# Recognition of an Lrp/AsnC regulator by a minibinder

The target was an Lrp/AsnC family transcriptional regulator from Halobacteriales. Its binding site comprised the exposed edge of a β-strand, a neighboring helix and the loop joining them.

Target sequence: MADTDSSDGGSEDGREDGEPPLDAIRGDPHDRATVTAADAATADRLAALERAGAVEGYVPHVDYDALGLRTALLRVDAHHGNGTTVADDLRDGPGMAVYRTCGRFDVVAVCRFPSTAALERTATRLASDPRVRGHRVAVARHAVVEDGPLDVVGDGD

Starting sequence of the 80-residue minibinder: MSEAEIFRALRDQGVNLPEDLSPEQRAAIAEWAREALRRPGEASNMLLEVDGRPRALIIFLSGRFKLAPKLSEEEYRRRR

Here is the predicted structure of the unmutated complex.
Amino acid sequence: MADTDSSDGGSEDGREDGEPPLDAIRGDPHDRATVTAADAATADRLAALERAGAVEGYVPHVDYDALGLRTALLRVDAHHGNGTTVADDLRDGPGMAVYRTCGRFDVVAVCRFPSTAALERTATRLASDPRVRGHRVAVARHAVVEDGPLDVVGDGD
Amino acid sequence: MSEAEIFRALRDQGVNLPEDLSPEQRAAIAEWAREALRRPGEASNMLLEVDGRPRALIIFLSGRFKLAPKLSEEEYRRRR
């Protein structure tokens, strides 16, 4: 169970011209209402990110292990030209985060499954998929952090 | 595990591979299976050709194997 304050340190004051207002989304996770109630400058910067489309919405920050869900990392090697369609199908299915990736694999997805049987059904479907050359699925032993605080390297680092 | 032990385990689980596999093909399957069994908690597959048709040899998290057909695009869409 992690600290939910993700907007800590947001401020309009001291920001250089043209710099994205990332401070509104830095820090530990927290709910929007708590942030906007405590700091009007942070609320304004968050609203700017929302208007720009950089903040697309809000979801609960969930401990999936506590819900009895297994987290799996799916890595898929697609036949030439098929990476996008495979990624789209995972997005529309079990993928909670889906990436088109460079390197050995074309798609990497974070998925949650209620059981080993559900995971095995997905693994079989991937193996049988004509667009898929191969796959690897690893189950997380536990989550160390998900959606941790944004900690980008600042000036002078 | 030796190659013979790997192939025995596959047969015991109902995975029926052709008897006419080349020595190179048998070695590749055995090596893949040996490496896969060394990684409990990871599922994967190896692409094979059986009687001129593509197949996938899968290992599940439990260490269990399965031989699955590669579907045509139409067949895959139907099973969704």

In the starting complex, the binder's first strand ran along target H135 to V139, with binder E42 pairing with target R75 and R136. Its second strand covered the target helix from E120 to A127. Farther along the binder, a loop and the third helix met target S128 to V132.

All structures and outcomes described here were computed, not measured. Each variant was made from the running best and compared with it, and its substitutions were carried forward only if it became the new running best.

## The strand edge and the adjacent helix

The first variant combined E42P with L71M and was predicted to impair binding severely. Binder E42 had formed salt bridges with target R75 and R136, while binder L71 had shared a backbone hydrogen bond with target S128. The variant could not be placed reliably on the target, so its contacts were unknown. Proline's lack of charge and restricted backbone offered a plausible explanation, although the substitutions were not tested separately.

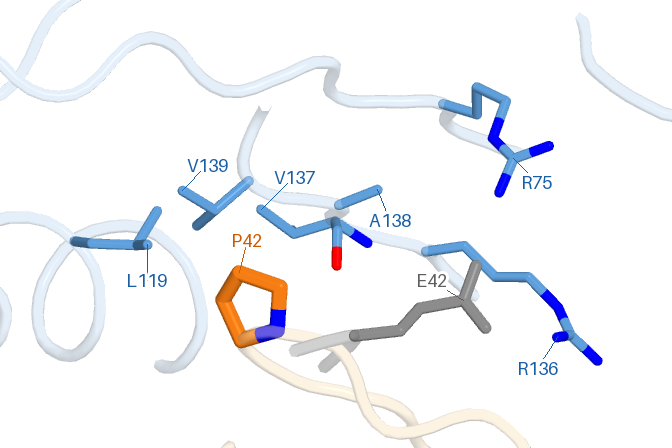
E42P laid onto the earlier design's pose near target R75 and R136, with the old side chain gray, the new one orange and target residues blue. Dashes in these pictures mark polar contacts in a single prediction; the text counts only contacts that most of the models share.

With A56V, predicted affinity increased. Both alanine and valine at this second-strand position rested against target A127, and the larger, branched side chain may have fitted more snugly over that small nonpolar residue. The gain came despite the loss of the salt bridge from binder E42 to target R136 and of the hydrogen bond from binder N45 to the backbone of target H135. This variant became the running best.

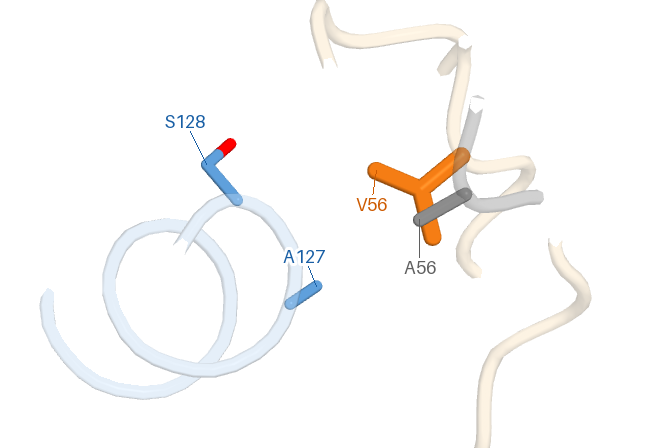
A56V beside target A127 and S128.

A43F, in the first strand, was predicted to impair binding. Alanine had offered a backbone hydrogen bond to target V137. Phenylalanine preserved it and added packing against target L119, E120, A123 and V137, while binder N45 regained its bond to the backbone of target H135. These apparently favorable contacts did not explain the decline.

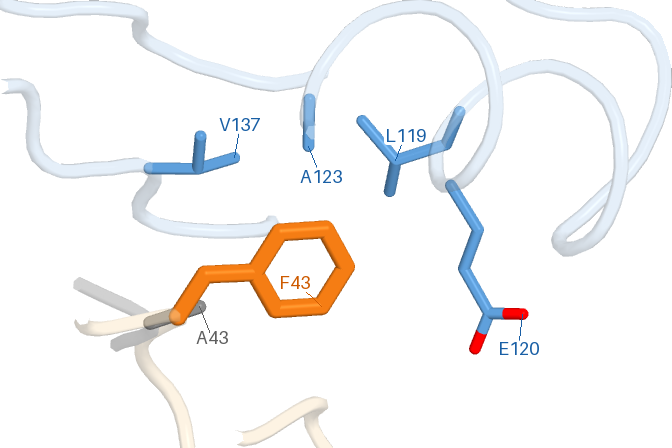
A43F among target L119, E120, A123 and V137.

When A43F was joined by S44G and N45S, predicted affinity decreased sharply. The original stretch had bonded to target V137 through binder A43 and to target H135 through binder N45, with S44 between them making only glancing contact. No dependable arrangement of the new complex emerged. Glycine may have made the strand too flexible to pair well, but its effect was not isolated.

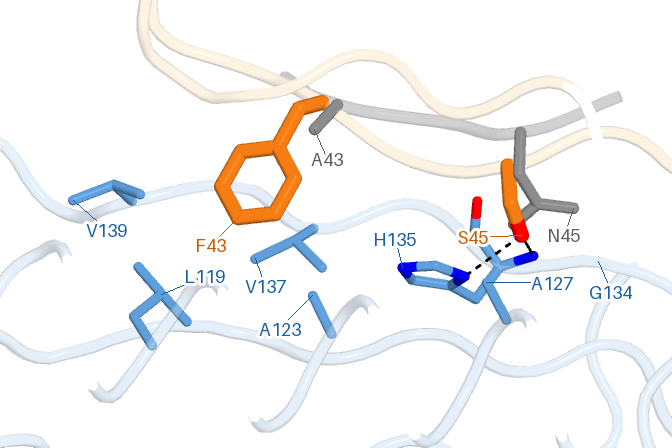
A43F and N45S, shown with target A123, A127, H135 and V137.

The combination of S44E, I58W and F60R was predicted to weaken binding greatly. Binder E44 gained a salt bridge to target R104, and binder W58 reached target A123 and H135 as well as the T124 and A127 that isoleucine had covered. Binder R60 lay against target E120, as phenylalanine had, but binder R64 lost its salt bridge to that glutamate. A bulky indole or the loss of the ring at position 60 may have spoiled the fit over the helix.

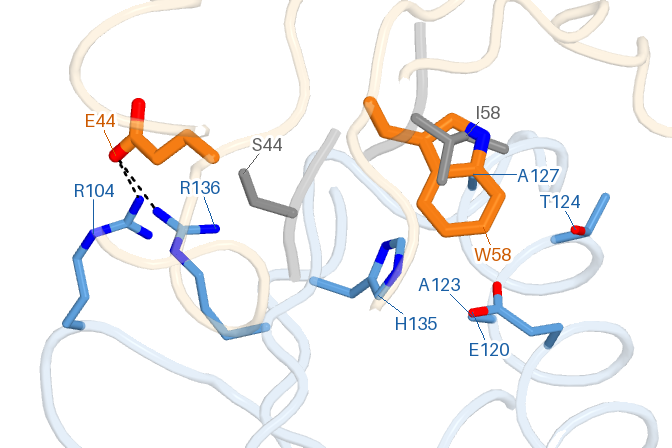
I58W and S44E with target R104, T124, A127, H135 and R136.

Pairing A43F with E73W decreased predicted affinity. Binder F43 again lay between the target helix and strand. In the binder's third helix, tryptophan touched target P130 and R131, where glutamate had touched only P130. Since A43F alone had also been unfavorable, the result showed only that E73W did not rescue it.

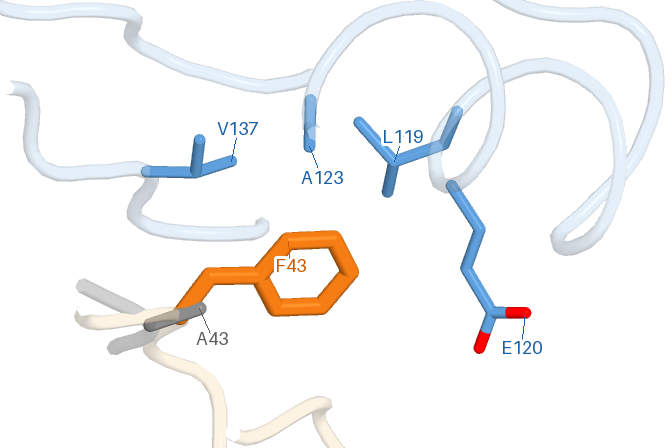
A43F near target L119, E120, A123 and V137.

N45H together with K66R was predicted to impair binding. Binder H45 kept asparagine's hydrogen bond to target H135 and added contact with target G134. On the third strand, binder R66 hydrogen-bonded to target T124, which lysine had only grazed. The contacts revealed no clear defect, though a ring at position 45 may have been awkward so near the target backbone.

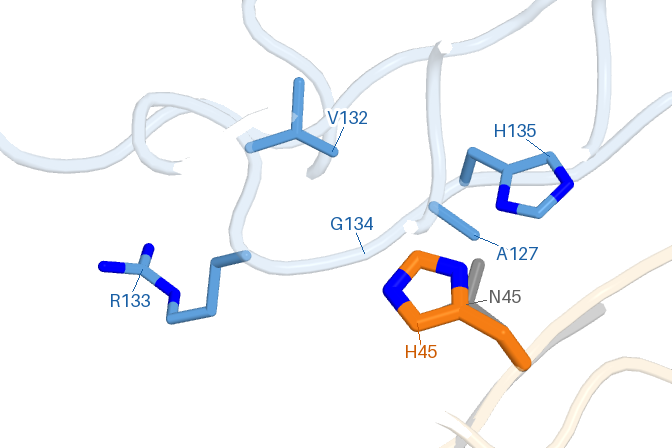
N45H beside target A127, G134 and H135.

## The connecting loop and the flanks of the site

Predicted affinity fell steeply with K70H and L71E. Binder K70 had hydrogen-bonded to the backbone of target A127, D129 and V132, and binder L71 had rested on target S128. The modelled placement of this variant was too uncertain to assign contacts. Histidine probably could not reproduce the reach of lysine's charged amine into a cluster of carbonyls, and glutamate may have been unwelcome near the acidic target D129.

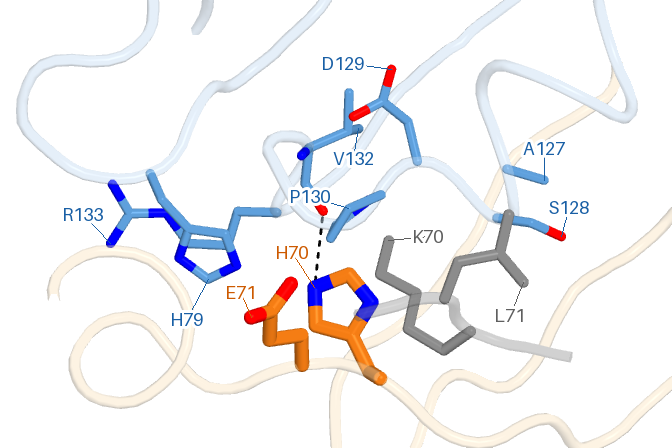
K70H and L71E with target A127, S128, D129 and V132.

K66Q with Y76H produced a large decrease in predicted affinity. Binder position 66 remained at the margin of target T124, and binder H76 kept tyrosine's hydrogen bond to target D129 and its packing on D129 and P130. Binder E42 even recovered its salt bridge to target R136. The contacts left this loss unexplained.

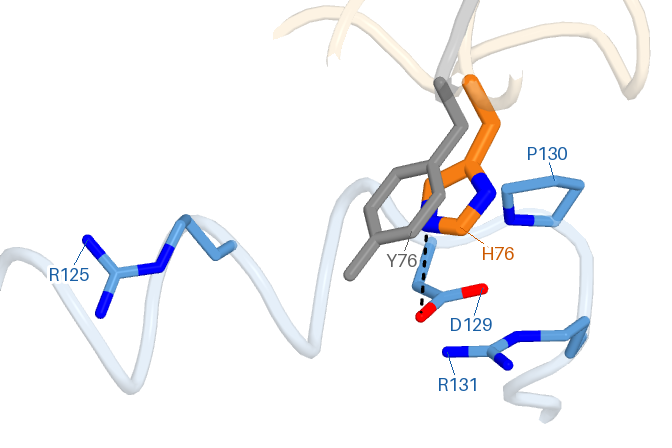
Y76H near target R125, D129, P130 and R131.

A variant carrying L61P, R64E and L71A was predicted to impair binding markedly. Reversing the charge at binder position 64 turned a salt bridge with target E120 into a close approach of like charges. Binder A71 kept the backbone bond to target S128 but lost leucine's packing, while binder P61 retained contact with target V139 and added L119. Binder Y76 also switched its hydrogen bond from target D129 to D89. Repulsion was a likely contributor among these changes.

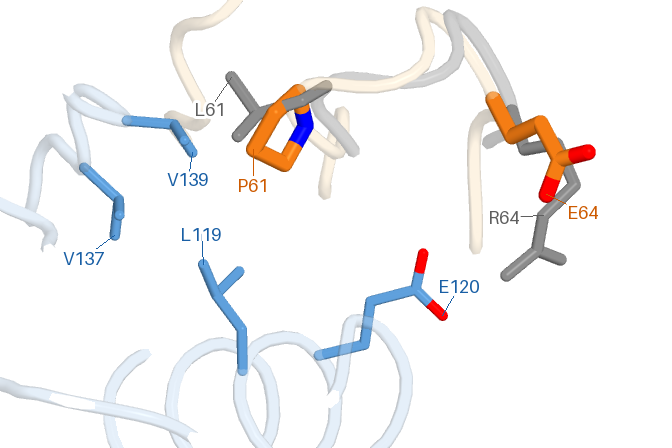
L61P and R64E with target L119, E120, V137 and V139.

## The first strand and its surroundings

A43F, N45S and L47E together were predicted to improve binding. Binder F43 added packing against target E120, A123, H135 and V137. Binder S45 kept the side-chain bond to target H135 and also paired with its backbone. Binder E47, replacing a leucine with no lasting contact, hydrogen-bonded to target H79 and paired backbone to backbone with target R133.

The pairing between the strands had thus lengthened, and binder E42 regained its salt bridge to target R136. These gains apparently outweighed losses that included the bridge from binder R64 to target E120. Small serine may have let the strands approach in a way that accommodated phenylalanine, which had been unfavorable alone. All three substitutions entered the running best.

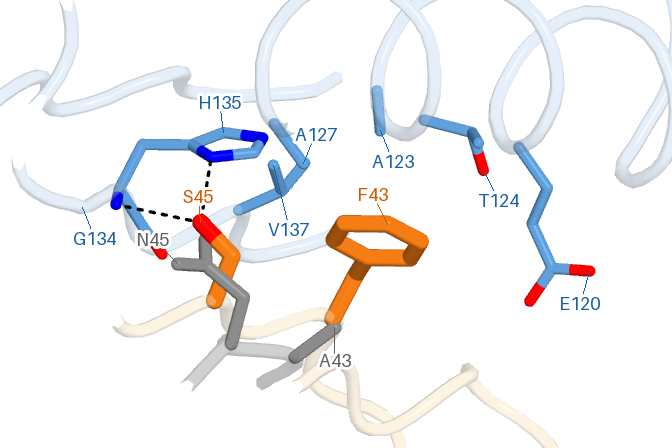
A43F and N45S among target E120, A123, A127, H135 and V137.

Introducing E42K and F43T greatly decreased predicted affinity. Binder K42 gave up the salt bridges to target R75 and R136 and placed a positive charge near R75. Binder T43 kept the backbone bond to target V137 and hydrogen-bonded to target H135, but the ring's packing vanished. Binder E47 also lost its backbone bond to target R133, suggesting that the disturbance had spread along the strand.

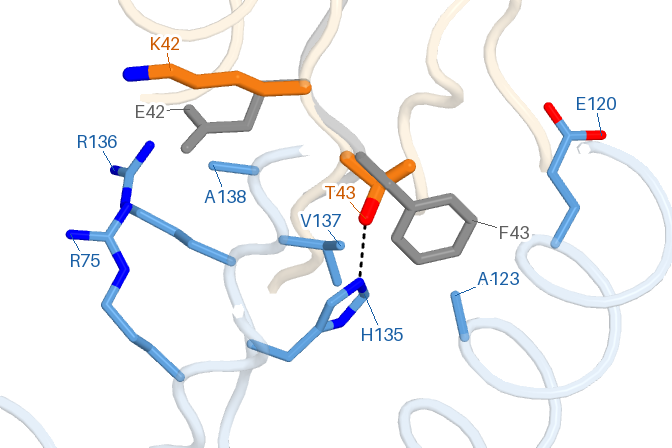
F43T and E42K with target R75, A123, H135, R136 and V137.

E35D left predicted affinity essentially unchanged, and the running best kept glutamate. From the binder's second helix, either acid formed a salt bridge with target R136. The flexible arginine could presumably accommodate a partner shorter by one methylene group.

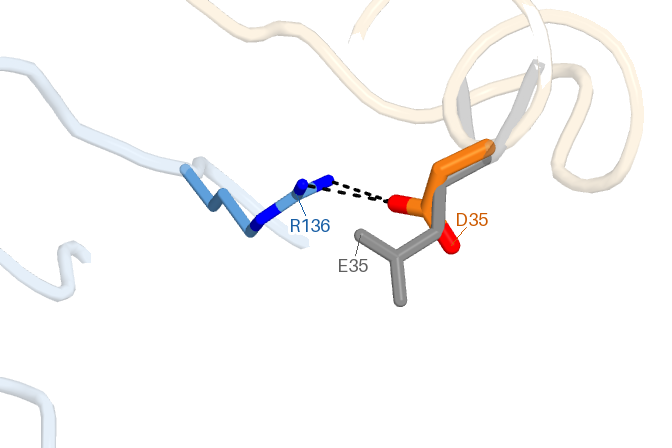
E35D opposite target R136.

S45D, E73A and R79W were jointly predicted to impair binding strongly. Binder D45 retained serine's hydrogen bonds and added contact with target G134, while binder position 73 still only brushed target P130. Binder W79 replaced a like-charge approach to target R125 with packing. None of this accounted for the loss, although confining a carboxylate against the target backbone could have carried a cost in shed water.

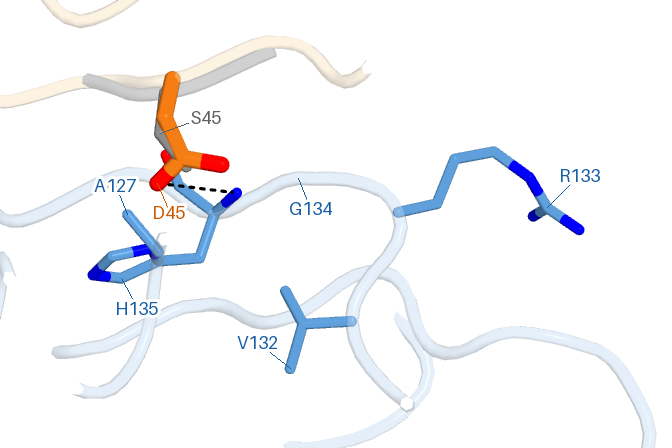
S45D beside target A127, G134 and H135.

With S45Y and E47M, predicted affinity dropped substantially. Binder Y45 still hydrogen-bonded to target H135, but the pairing of their backbones was gone, and binder M47 held neither target H79 nor R133. Binder F43 also lost its backbone bond to target V137. The strands appeared to have peeled apart, plausibly because tyrosine was too large and methionine could not replace glutamate's polar contact.

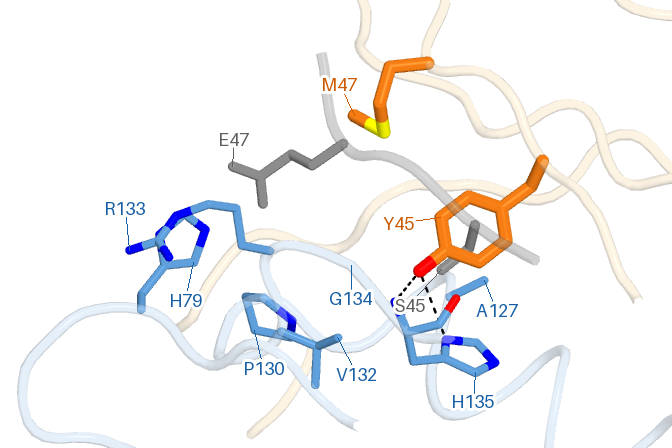
S45Y and E47M with target H79, R133, G134 and H135.

The loop substitution S72N made no appreciable difference to predicted binding and was not retained. Serine and asparagine both merely skimmed target P130, consistent with a peripheral position. A new salt bridge from binder E35 to target R104 brought no evident benefit.

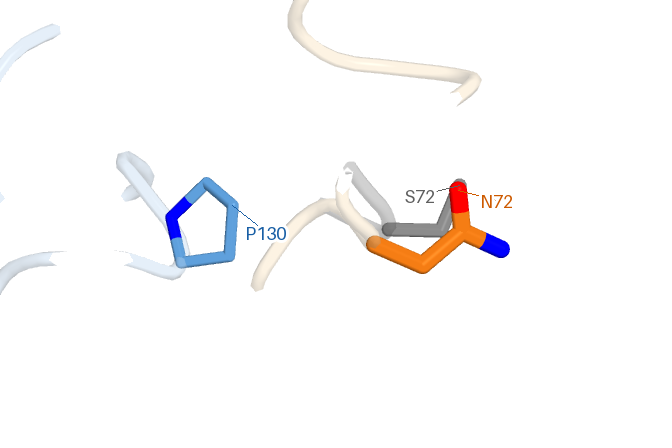
S72N near target P130.

E42D combined with S45Y was predicted to impair binding severely. The shorter binder D42 bridged to target R136 but no longer to R75. Binder Y45 exchanged serine's bonds to target H135 for bonds to the backbone of target R133 and G134. Binder E47 lost its hydrogen bond to target H79, and binder F43 its backbone bond to target V137. That last loss occurred in both tyrosine variants, supporting the inference that bulk at position 45 disturbed the pairing.

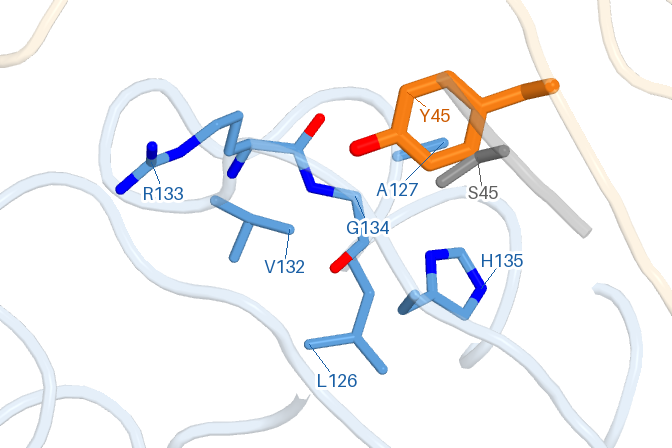
S45Y among target A127, R133, G134 and H135.

## The target loop and the strand beyond it

Predicted affinity increased with L71M and E73W. Binder M71 kept the backbone bond to target S128 and shifted its packing from that residue to P130. Binder W73 lay against target P130 and R131, where glutamate had made little contact, although binder Y76 lost its hold on target D129. The proline ring and arginine side chain probably offered a suitable surface for the broad indole. Both substitutions, previously seen only in unfavorable combinations, joined the running best, with their separate contributions unresolved.

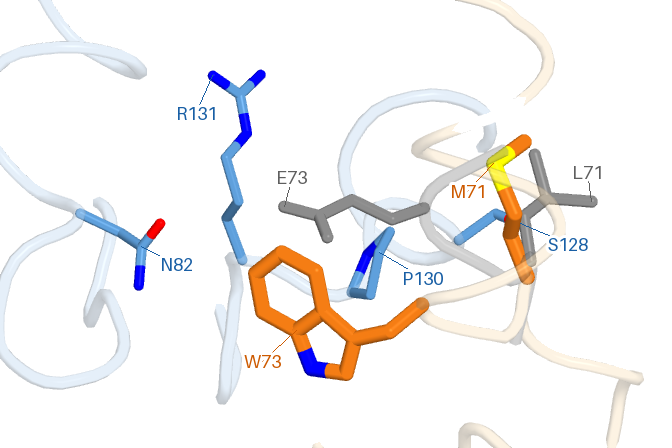
L71M and E73W with target N82, S128, P130 and R131.

The set F43A, S45H and E47L caused a large fall in predicted affinity. Binder A43 kept contact with target V137 but no longer reached the helix. Binder H45 bonded to the side chain of target H135 without serine's backbone pairing, and binder L47 disengaged from target H79 and R133. The salt bridge from binder R64 to target E120 returned, but evidently could not compensate for the shortened strand pairing.

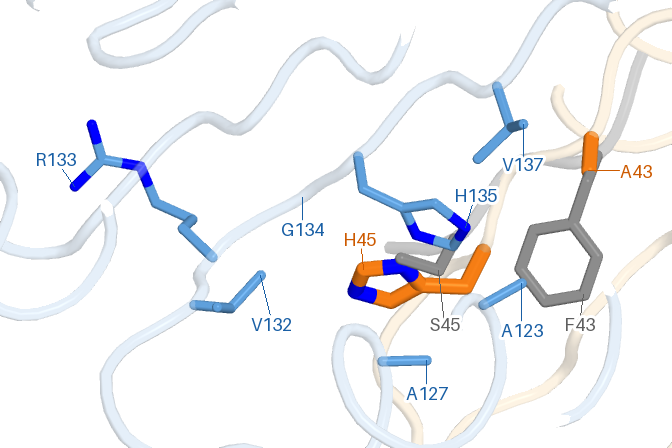
S45H and F43A with target A123, A127, H135 and V137.

## The interface as a whole

The best design overall carried A43F, N45S, L47E, A56V, L71M and E73W. It was predicted to bind far better than the starting design, and its interface was modelled with confidence.

Final sequence: MSEAEIFRALRDQGVNLPEDLSPEQRAAIAEWAREALRRPGEFSSMELEVDGRPRVLIIFLSGRFKLAPKMSWEEYRRRR

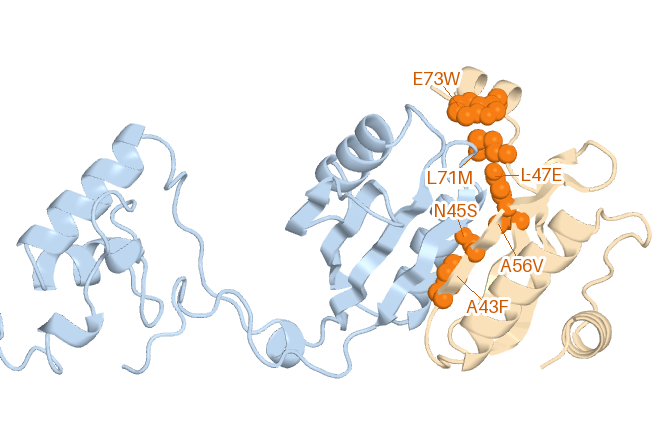
The whole final complex, with the target pale blue, the binder pale orange and side chains that differ from the start as orange spheres.

The predictions favored a binder strand paired with target V137, H135 and R133 through binder positions 43, 45 and 47. The preferred side chains worked as a set: an aromatic ring at 43 reaching the target helix, a small serine at 45, and a glutamate at 47 bonding to target H79. Nearby acids complemented the target's arginines, with glutamate at binder position 42 reaching both target R75 and R136, and either acid serving at binder position 35.

Beyond the strand, the favored binder had valine at 56 over target A127, lysine at 70 bonding to the target loop's backbone, and methionine, tryptophan and tyrosine at 71, 73 and 76 around target P130.

The predictions disfavored variants with bulky or charged residues at binder position 45, glycine at 44, tryptophan at 58, or like charges facing target R75 or E120, though all of these were tested alongside other substitutions. Added contacts alone were a poor guide to predicted affinity, and large side chains appeared most useful where they left room for the backbones to pair.